The target is a winged helix-turn-helix domain-containing protein from Nocardioides.

Target sequence: MTRKRVSSTSGSTSSTTRRTSSTRVPGAPAKPPVVHRRTPTVEFKPFILLLLQEAGGEREADLLYDELPERMSEQMRPGDHETGPTGELRWRTAARKARKELADEGFVQAPQPGVLELTDRGRALPPVFDV

Starting binder sequence: SLEEEVEELLREMREVIKKLEGAGEEKRVFARWLKEILESYMEEFEEVLENPDEFSEEELRRMIRGMRTLLRIYKRFEESVEEQ

Backbone model:
């Protein structure tokens, strides 16, 4: 891809490092917009297993996903509530990926469309939380 | 202080990661999940220690609570490994 504005030199080694004090603004600090942290996909796995265990080993997937944010409220990061390119909330996309990984690893299965179930291997895992 | 609590938790998490690396083959996948989760939290806490003014006290307390939940998960996993 050609860049018509590139003909100028890329910013050389100007004295940019002199801005060491840019973060000490009194009042409302003007931090640039940053990428908000999101809960890693792997972190959803113990909670998906927990919710399945509580349901007796089987549950409708959409109902399980709907409960995740409350059950893992302490793990949710601000970026989880943003939307991705398809319009889906970032946490829900990560939860679906976690469910797929659990299935690939042999801990969960889909006995019928829209239903999620623990396999025998999933049932053998220890409970995620103590009483 | 919250910074002292973060430093203490980082030390505890390093110990837990070493134990997870020693898990037997049957529990290896589960240990890998926990290690990956702990490493993610360690990166976040290390960023807090390096840039304490960039985190609100509320955000830091939430992160600490999230990590303590992980320690409960590890405790359950450790009990399962000892039962093999």
């Amino acid at each position: 891809m050609t860049r018509k504005r590139v003909s100028s030199t890329s910013g050389s080694t100007s004295s940019t490092t002199r801005r060491t004090s840019s973060t000490r603004v009194p009042g409302a600090p003007a931090k640039p917009p940053v990428v908000h942290r999101r809960t890693p996909t792997v972190e959803f796995k113990p909670f998906i297993l927990l919710l399945l265990q509580e349901a007796g080993g089987e549950r409708e997937a959409d109902l399980l996903y709907d409960e995740l944010p409350e059950r893992m409220s302490e793990q949710m990061r601000p970026g989880d509530h943003e939307t991705g390119p398809t319009g889906e909330l970032r946490w829900r996309t990560a939860a679906r990926k976690a469910r797929k990984e659990l299935a690939d690893e042999g801990f969960v299965q889909a006995p019928q469309p829209g239903v999620l179930e623990l396999t025998d291997r999933g049932r053998a895992l220890p409970p995620v939380f103590d009483v | 202080s919250l910074e002292e609590e973060v430093e203490e938790l980082l030390r505890e998490m390093r110990e837990v990661i070493k134990k997870l690396e020693g898990a037997g083959e049957e529990k290896r996948v589960f240990a890998r999940w926990l290690k990956e989760i702990l490493e993610s939290y360690m990166e976040e806490f290390e960023e807090v220690l390096e840039n304490p003014d960039e985190f609100s006290e509320e955000e830091l307390r939430r992160m600490i609570r999230g990590m303590r939940t992980l320690l409960r998960i590890y405790k359950r996993f450790e009990e399962s490994v000892e039962e093999q």

All structures and binding outcomes here are computed predictions, not measurements.

## Trial 1

What happens with Ile37 to Tyr and Glu44 to Arg in the binder's second helix?

Result: The variant ranks far lower, with no reliable binding pose. Ile37 originally rests against target Val42, Glu43 and Pro46, while Glu44 forms a salt bridge with target Arg77. Tyrosine may crowd the first site, and arginine may be repelled at the second.

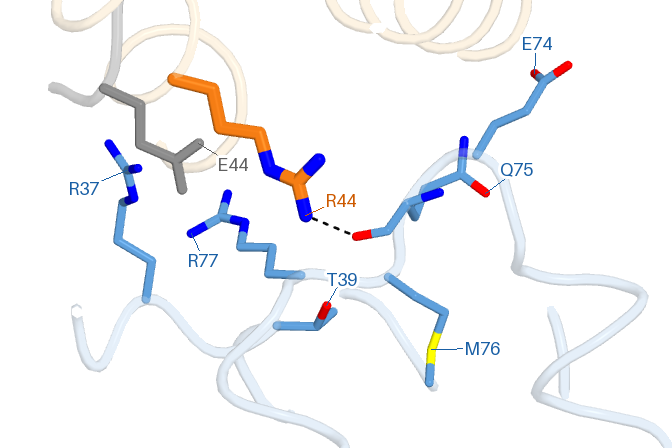
Glu44 to Arg near target Arg37 and Arg77, with the old side chain gray, the new one orange and target residues blue. Dashes in these pictures mark polar contacts in a single prediction; some don't hold up in repeat predictions, and the text doesn't count them.

## Trial 2

How do Val29 to Leu, Trp33 to Glu and Tyr41 to Asp fare, all in the second helix?

Result: Predicted binding is greatly reduced, and the binder cannot be placed confidently. Val29 originally touches target Phe107, Trp33 fills a largely hydrophobic patch including target Val42, Leu49, Leu102 and Phe107, and Tyr41 hydrogen-bonds to target Glu43. The new acids probably pack poorly and face repulsion from target Glu105 and Glu43.

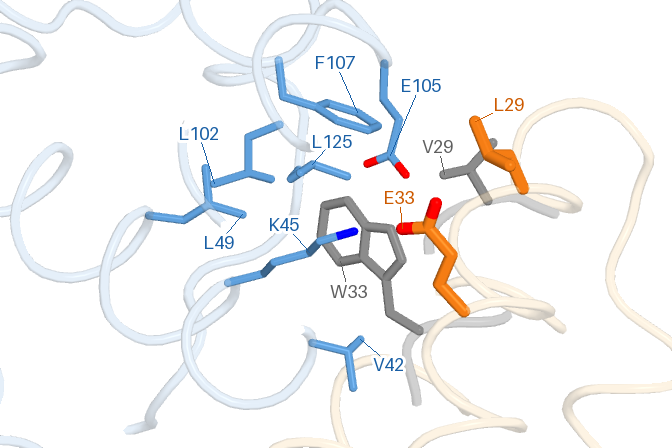
Trp33 to Glu and Val29 to Leu, overlaid on the earlier pose near target Leu102, Glu105 and Phe107.

## Trial 3

What do Arg62 to Val and Arg76 to Leu do in the third helix?

Result: The pair is strongly disfavored by the calculation. Arg62 lies against target Glu74, which valine only grazes. Leu76 contacts target Phe129 but gives up arginine's salt bridge to target Asp130. Removing two positive charges beside acidic residues plausibly explains the drop.

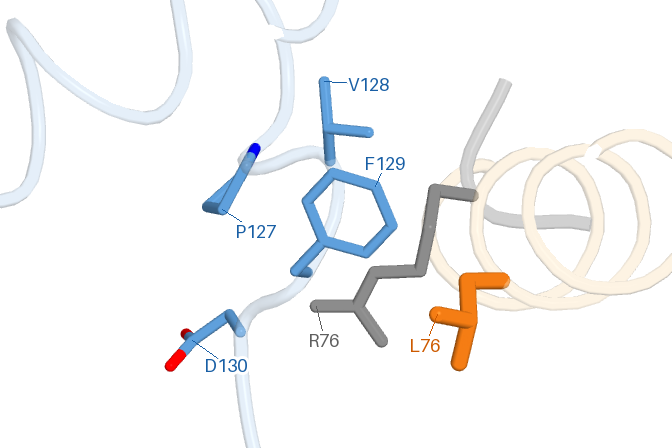
Arg76 to Leu beside target Phe129 and Asp130.

## Trial 4

How does the binder respond to Tyr41 to Glu and Arg65 to Lys?

Result: It ranks lower. Lys65, in the third helix, gains a salt bridge to target Glu74, and Glu41 gains one to target Arg77. However, tyrosine's hydrogen bond to target Glu43 gives way to two neighboring negative charges, which may outweigh both gains.

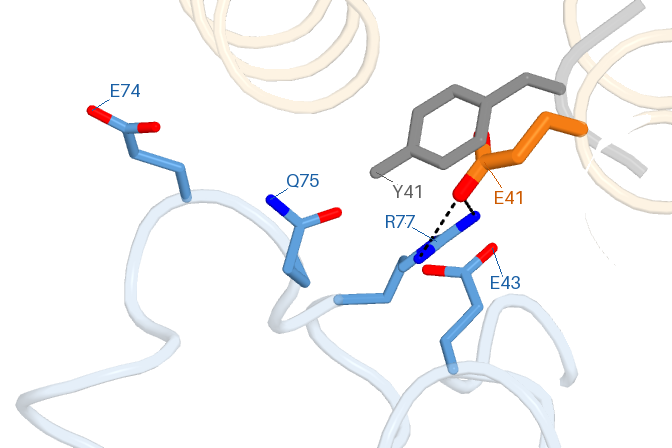
Tyr41 to Glu beside target Glu43 and Arg77.

## Trial 5

What follows from Phe30 to Tyr, Trp33 to Lys and Phe55 to Tyr?

Result: The combination is computed to be highly unfavorable, leaving no dependable pose. Phe30, in the second helix, originally contacts target Leu125, and the loop residue Phe55 contacts target Arg37. The added hydroxyls may matter, but replacing tryptophan's broad ring with a flexible, charged chain in a hydrophobic patch seems likelier to be the cause.

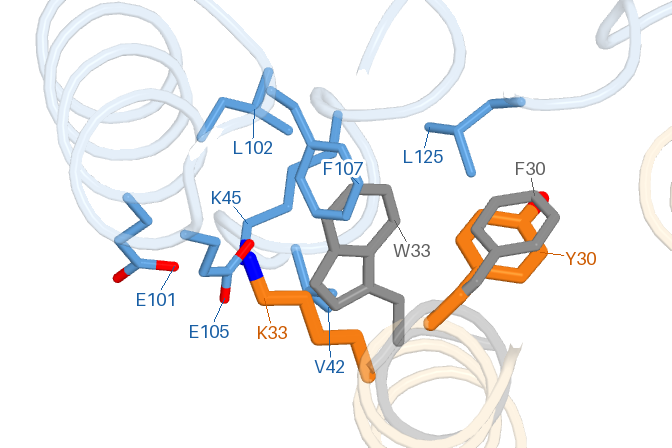
Trp33 to Lys and Phe30 to Tyr, overlaid on the earlier pose near target Leu102, Phe107 and Leu125.

## Trial 6

What is the effect of Glu36 to Lys, Phe55 to Met and Arg65 to Ile?

Result: Predicted binding is reduced. Lys36, in the second helix, still meets target Val42, and Ile65 still meets target Glu74, though without a complementary charge. Met55 only brushes target Arg37. The binder also shifts position, so the contacts point to no single cause.

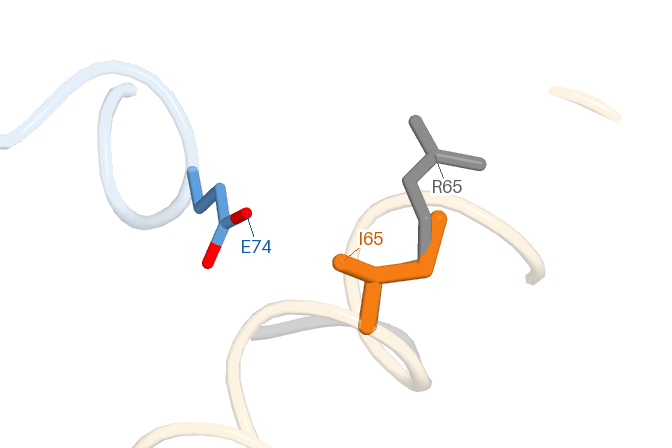
Arg65 to Ile beside target Glu74, with the old binder overlaid on the new pose.

## Trial 7

What happens with Glu54 to Ser in a loop and Thr69 to Arg in the third helix?

Result: The variant ranks higher and becomes the running best. Thr69 hydrogen-bonds to target Glu74 and touches target Phe129. Arg69 instead lies against target Phe47, hydrogen-bonds to the backbone of target Arg71 and forms a salt bridge with target Asp130. These links appear to outweigh the nearby positive charge of Arg71. Position 54 has no lasting target contact, making arginine the likelier contributor, though it is not tested alone.

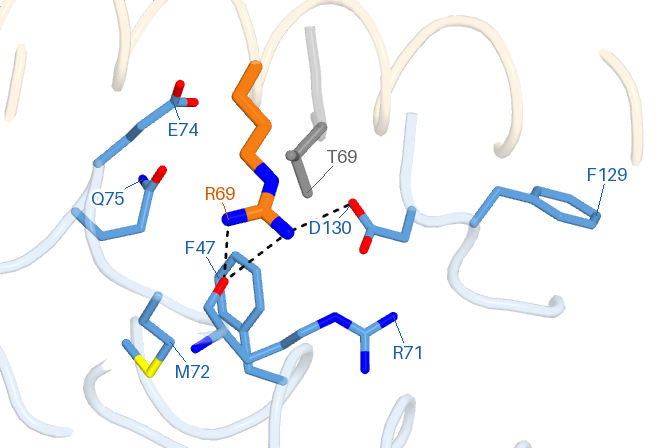
Thr69 to Arg among target Phe47, Arg71, Glu74 and Asp130.

## Trial 8

How do Tyr41 to Lys, Leu49 to Ile and Gly66 to Gln compare with the running best?

Result: The calculation disfavors them. Lys41 pairs with target Glu43 but sits near positively charged target Arg77 and loses tyrosine's hydrogen bond to target Gln75. With opposite charges flanking this site, a neutral polar side chain seems to suit it better than either charge. In the third helix, Gln66 trades glycine's backbone hydrogen bond with target Gln75 for a bond to the backbone of target Glu74. Binder position 49 stays outside the interface.

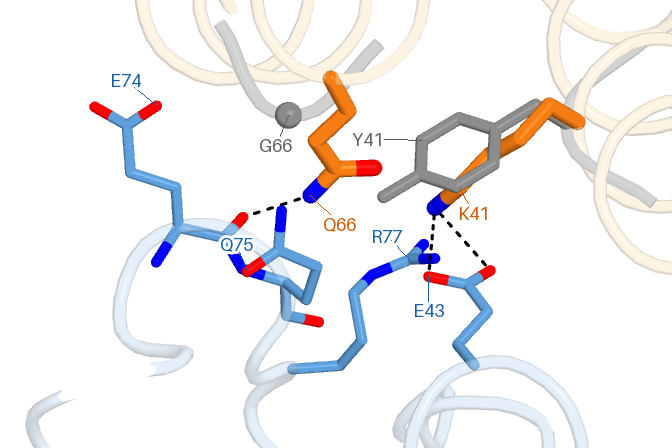
Tyr41 to Lys and Gly66 to Gln near target Glu43, Glu74, Gln75 and Arg77.

## Trial 9

What do Phe30 to Val, Ile37 to Lys and Arg65 to Tyr do together?

Result: Predicted binding is sharply reduced, and no trustworthy pose emerges. In the running best, Phe30 touches target Val128 and Arg65 touches target Glu74. Valine shortens the first side chain and tyrosine neutralizes the second, while Lys37 would bring a charge against nonpolar target Val42 and Pro46. Any of these could contribute.

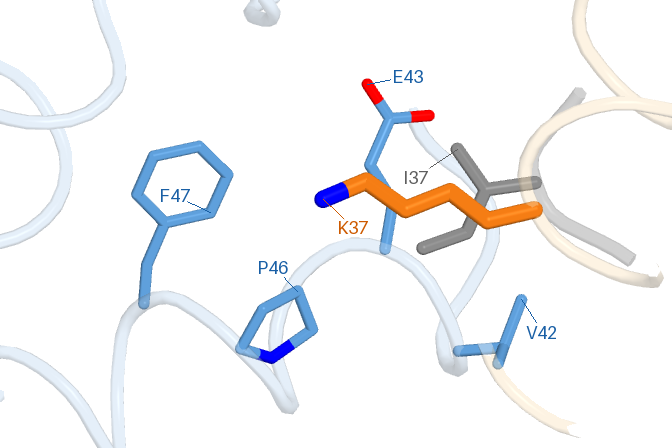
Ile37 to Lys, overlaid on the earlier pose near target Val42, Glu43 and Pro46.

## Trial 10

How does the design fare with Glu36 to Pro, Arg65 to Lys and Arg69 to Gly?

Result: It ranks far lower, and its placement is uncertain. Glycine removes the side chain linking target Phe47, Arg71 and Asp130, and proline may distort the second helix where it meets target Val42. Both seem more disruptive than Lys65, which keeps its positive charge.

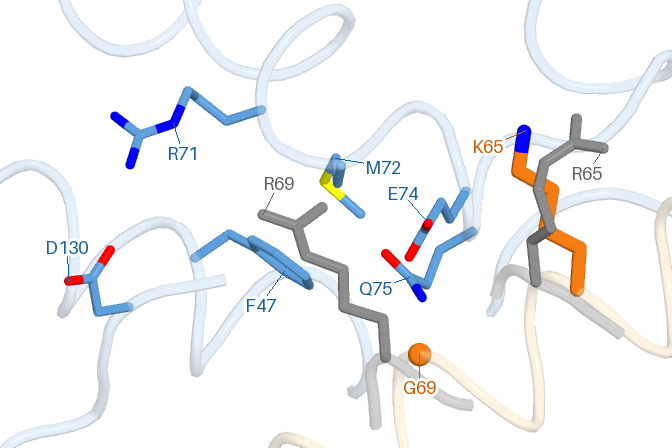
Arg69 to Gly and Arg65 to Lys near target Phe47, Arg71, Glu74 and Asp130.

## Trial 11

What comes of Asn51 to Trp in a loop and Arg76 to Val?

Result: Predicted binding is essentially unchanged, and the running best stays. Trp51 adds a contact with target Pro32, while Val76 only skims target Pro127 and Phe129, losing arginine's packing against target Phe129 and Val131. The effects may cancel. Binder Arg69 now supplies the bridge to target Asp130, which may make Arg76 easier to lose than in trial 3.

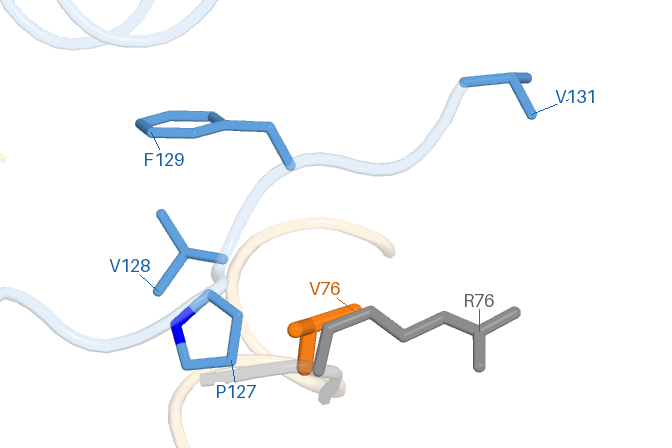
Arg76 to Val near target Pro127, Phe129 and Val131.

## Trial 12

What happens with Trp33 to Ile and Ser80 to Gly?

Result: The pair is computed to be unfavorable. Ile33 reaches target Lys45, Glu105 and Phe107 but loses tryptophan's contacts with target Val42, Leu49, Leu102 and Leu125, and the binder shifts. Hydrophobicity without the ring's size appears insufficient. Gly80 loses a faint contact with target Pro126 and may loosen the third helix.

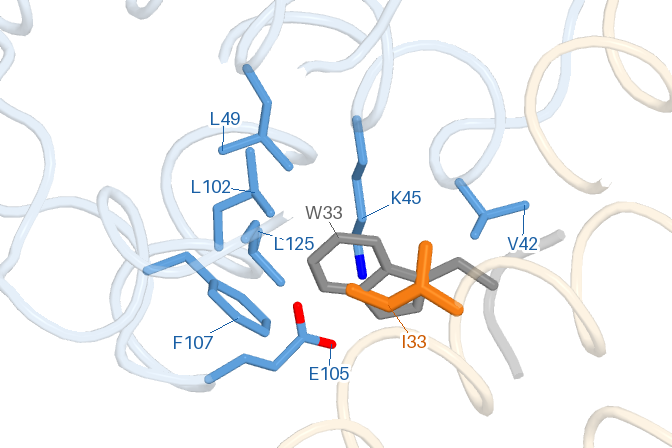
Trp33 to Ile among target Val42, Lys45, Leu49, Leu102 and Phe107.

## Trial 13

What is the effect of Asp53 to Glu and Phe55 to Ile, both in a loop, with Arg76 to Lys?

Result: Predicted binding is improved, and this becomes the running best. Position 53 makes no stable target contact, Ile55 touches target Arg37 less than phenylalanine does, and Lys76 keeps arginine's contacts with target Phe129 and Val131. These local changes do not explain the gain. Contacts elsewhere may help: binder Arg69 adds a salt bridge to target Glu74 and binder Val29 reaches target Leu125, although some other packing is lost.

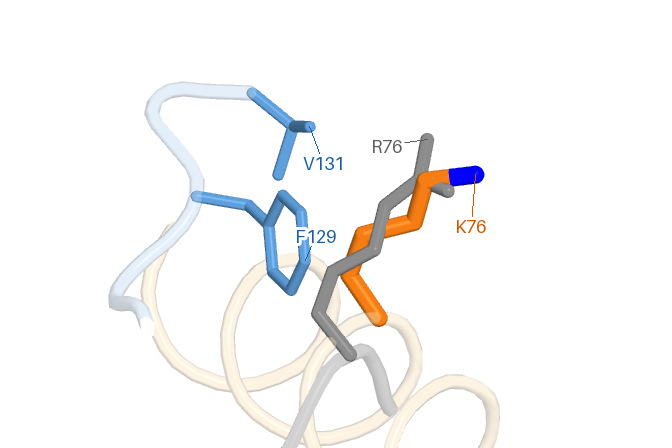
Arg76 to Lys beside target Phe129 and Val131.

## Trial 14

How do Trp33 to Ile and Ser56 to Thr fare?

Result: They rank far lower. Ile33 loses tryptophan's hold on target Val42, Pro46, Leu49 and Leu102, and the salt bridge from binder Arg32 to target Glu105 disappears. Loop position 56 stays clear of the target, so the underfilled patch is the more plausible cause.

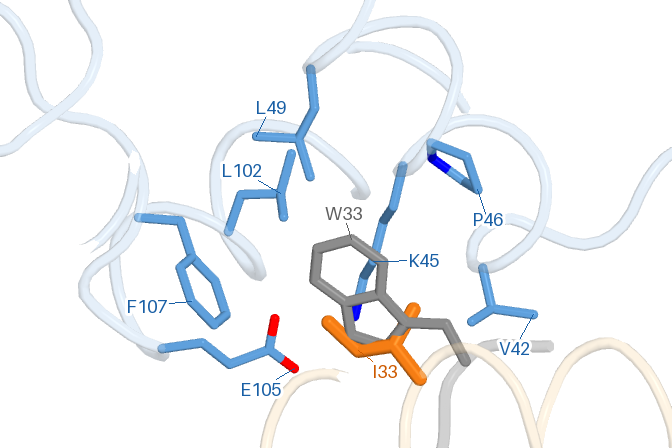
Trp33 to Ile near target Val42, Pro46, Leu49 and Leu102.

## Trial 15

What if Trp33 to Ile comes with Ser40 to Asn in the second helix?

Result: This pairing is disfavored by the calculation. Asn40 contacts target Pro40 more fully than serine does, but Ile33 again covers only target Lys45, Glu105 and Phe107. The pose moves and binder Phe30 reaches target Leu49 and Leu125, apparently without making up for the missing ring.

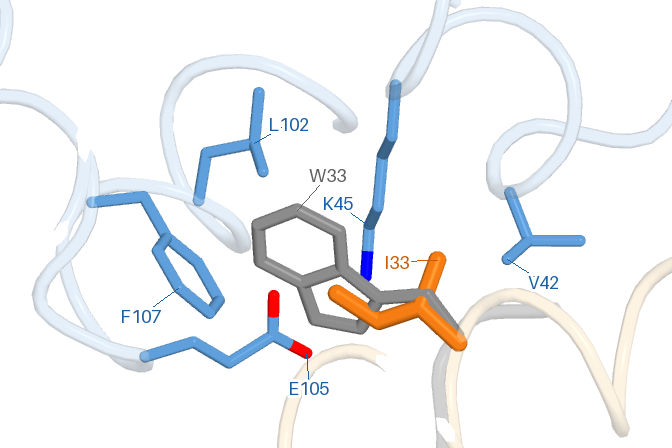
Trp33 to Ile near target Lys45, Glu105 and Phe107, with the old binder overlaid on the new pose.

## Trial 16

What follows from Ala23 to Val, Val29 to Ala and Trp33 to Ile?

Result: Predicted binding is reduced. Loop position 23 has no persistent target contact. Ala29 keeps target Phe107 but loses target Leu125, and Ile33 touches only target Lys45 and Phe107. Shrinking two neighboring side chains probably leaves the hydrophobic patch poorly covered.

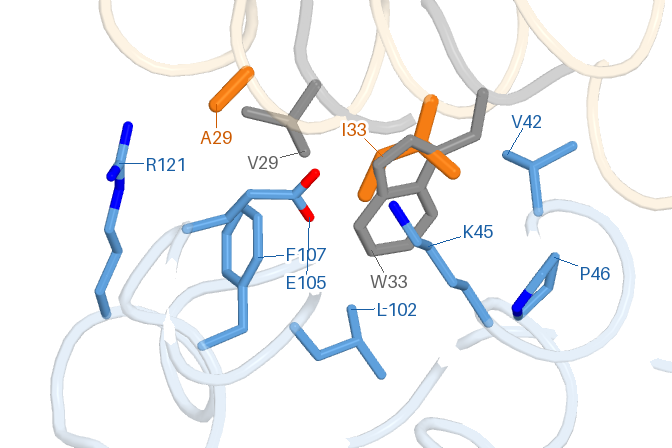
Trp33 to Ile and Val29 to Ala near target Lys45, Leu102 and Phe107.

## Trial 17

What do Glu50 to Lys, Ser54 to Glu and Lys76 to Arg do?

Result: The variant ranks lower. Positions 50 and 54 remain outside the interface. Arg76 keeps target Val131 but loses target Phe129, and the bridges from binder Arg32 to target Glu105 and binder Arg69 to target Glu74 vanish. This fits a preference for Lys76, though the other mutations could act indirectly.

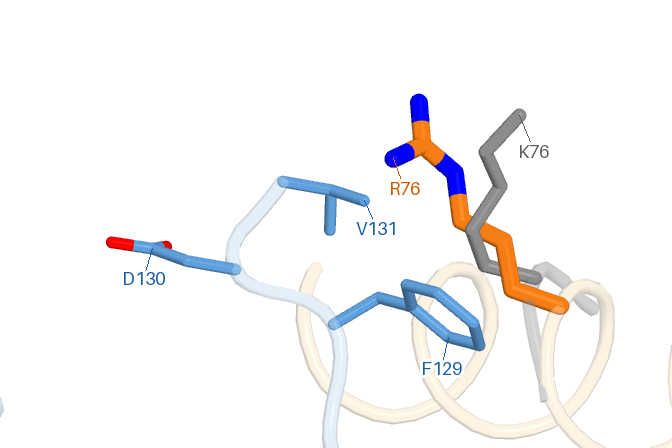
Lys76 to Arg near target Phe129, Asp130 and Val131.

## The overall best

The design from trial 13 is the overall best, ranking far higher than the start with a confidently predicted interface. It carries Asp53 to Glu, Glu54 to Ser, Phe55 to Ile, Thr69 to Arg and Arg76 to Lys.

Final binder sequence: SLEEEVEELLREMREVIKKLEGAGEEKRVFARWLKEILESYMEEFEEVLENPESISEEELRRMIRGMRRLLRIYKKFEESVEEQ

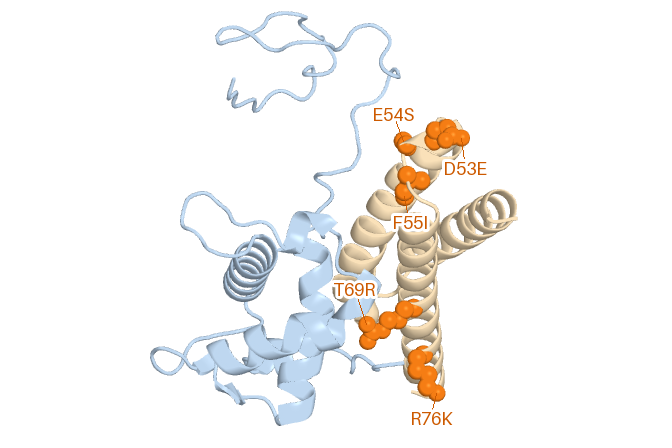
The final complex, with the target pale blue, the binder pale orange and side chains that differ from the start as orange spheres.

## What this target wants

Because mutations are tested in groups, single-position preferences remain inferences. On the binder's second helix, the predictions favor a large aromatic Trp33 against target Val42, Leu49, Leu102 and Phe107, flanked by nonpolar Val29 and Ile37. They favor neutral, hydrogen-bonding Tyr41 between target Glu43 and Arg77, and acidic Glu44 beside target Arg37 and Arg77.

On the third helix, they favor a long, positive Arg69 reaching target Glu74 and Asp130, and more tentatively Lys76 along target Phe129 and Val131.

The calculations disfavor variants that shrink or charge position 33, put tyrosine or lysine at 37, charge position 41, reverse the charge at 44, introduce proline into the second helix or leave target Asp130 without a positive partner.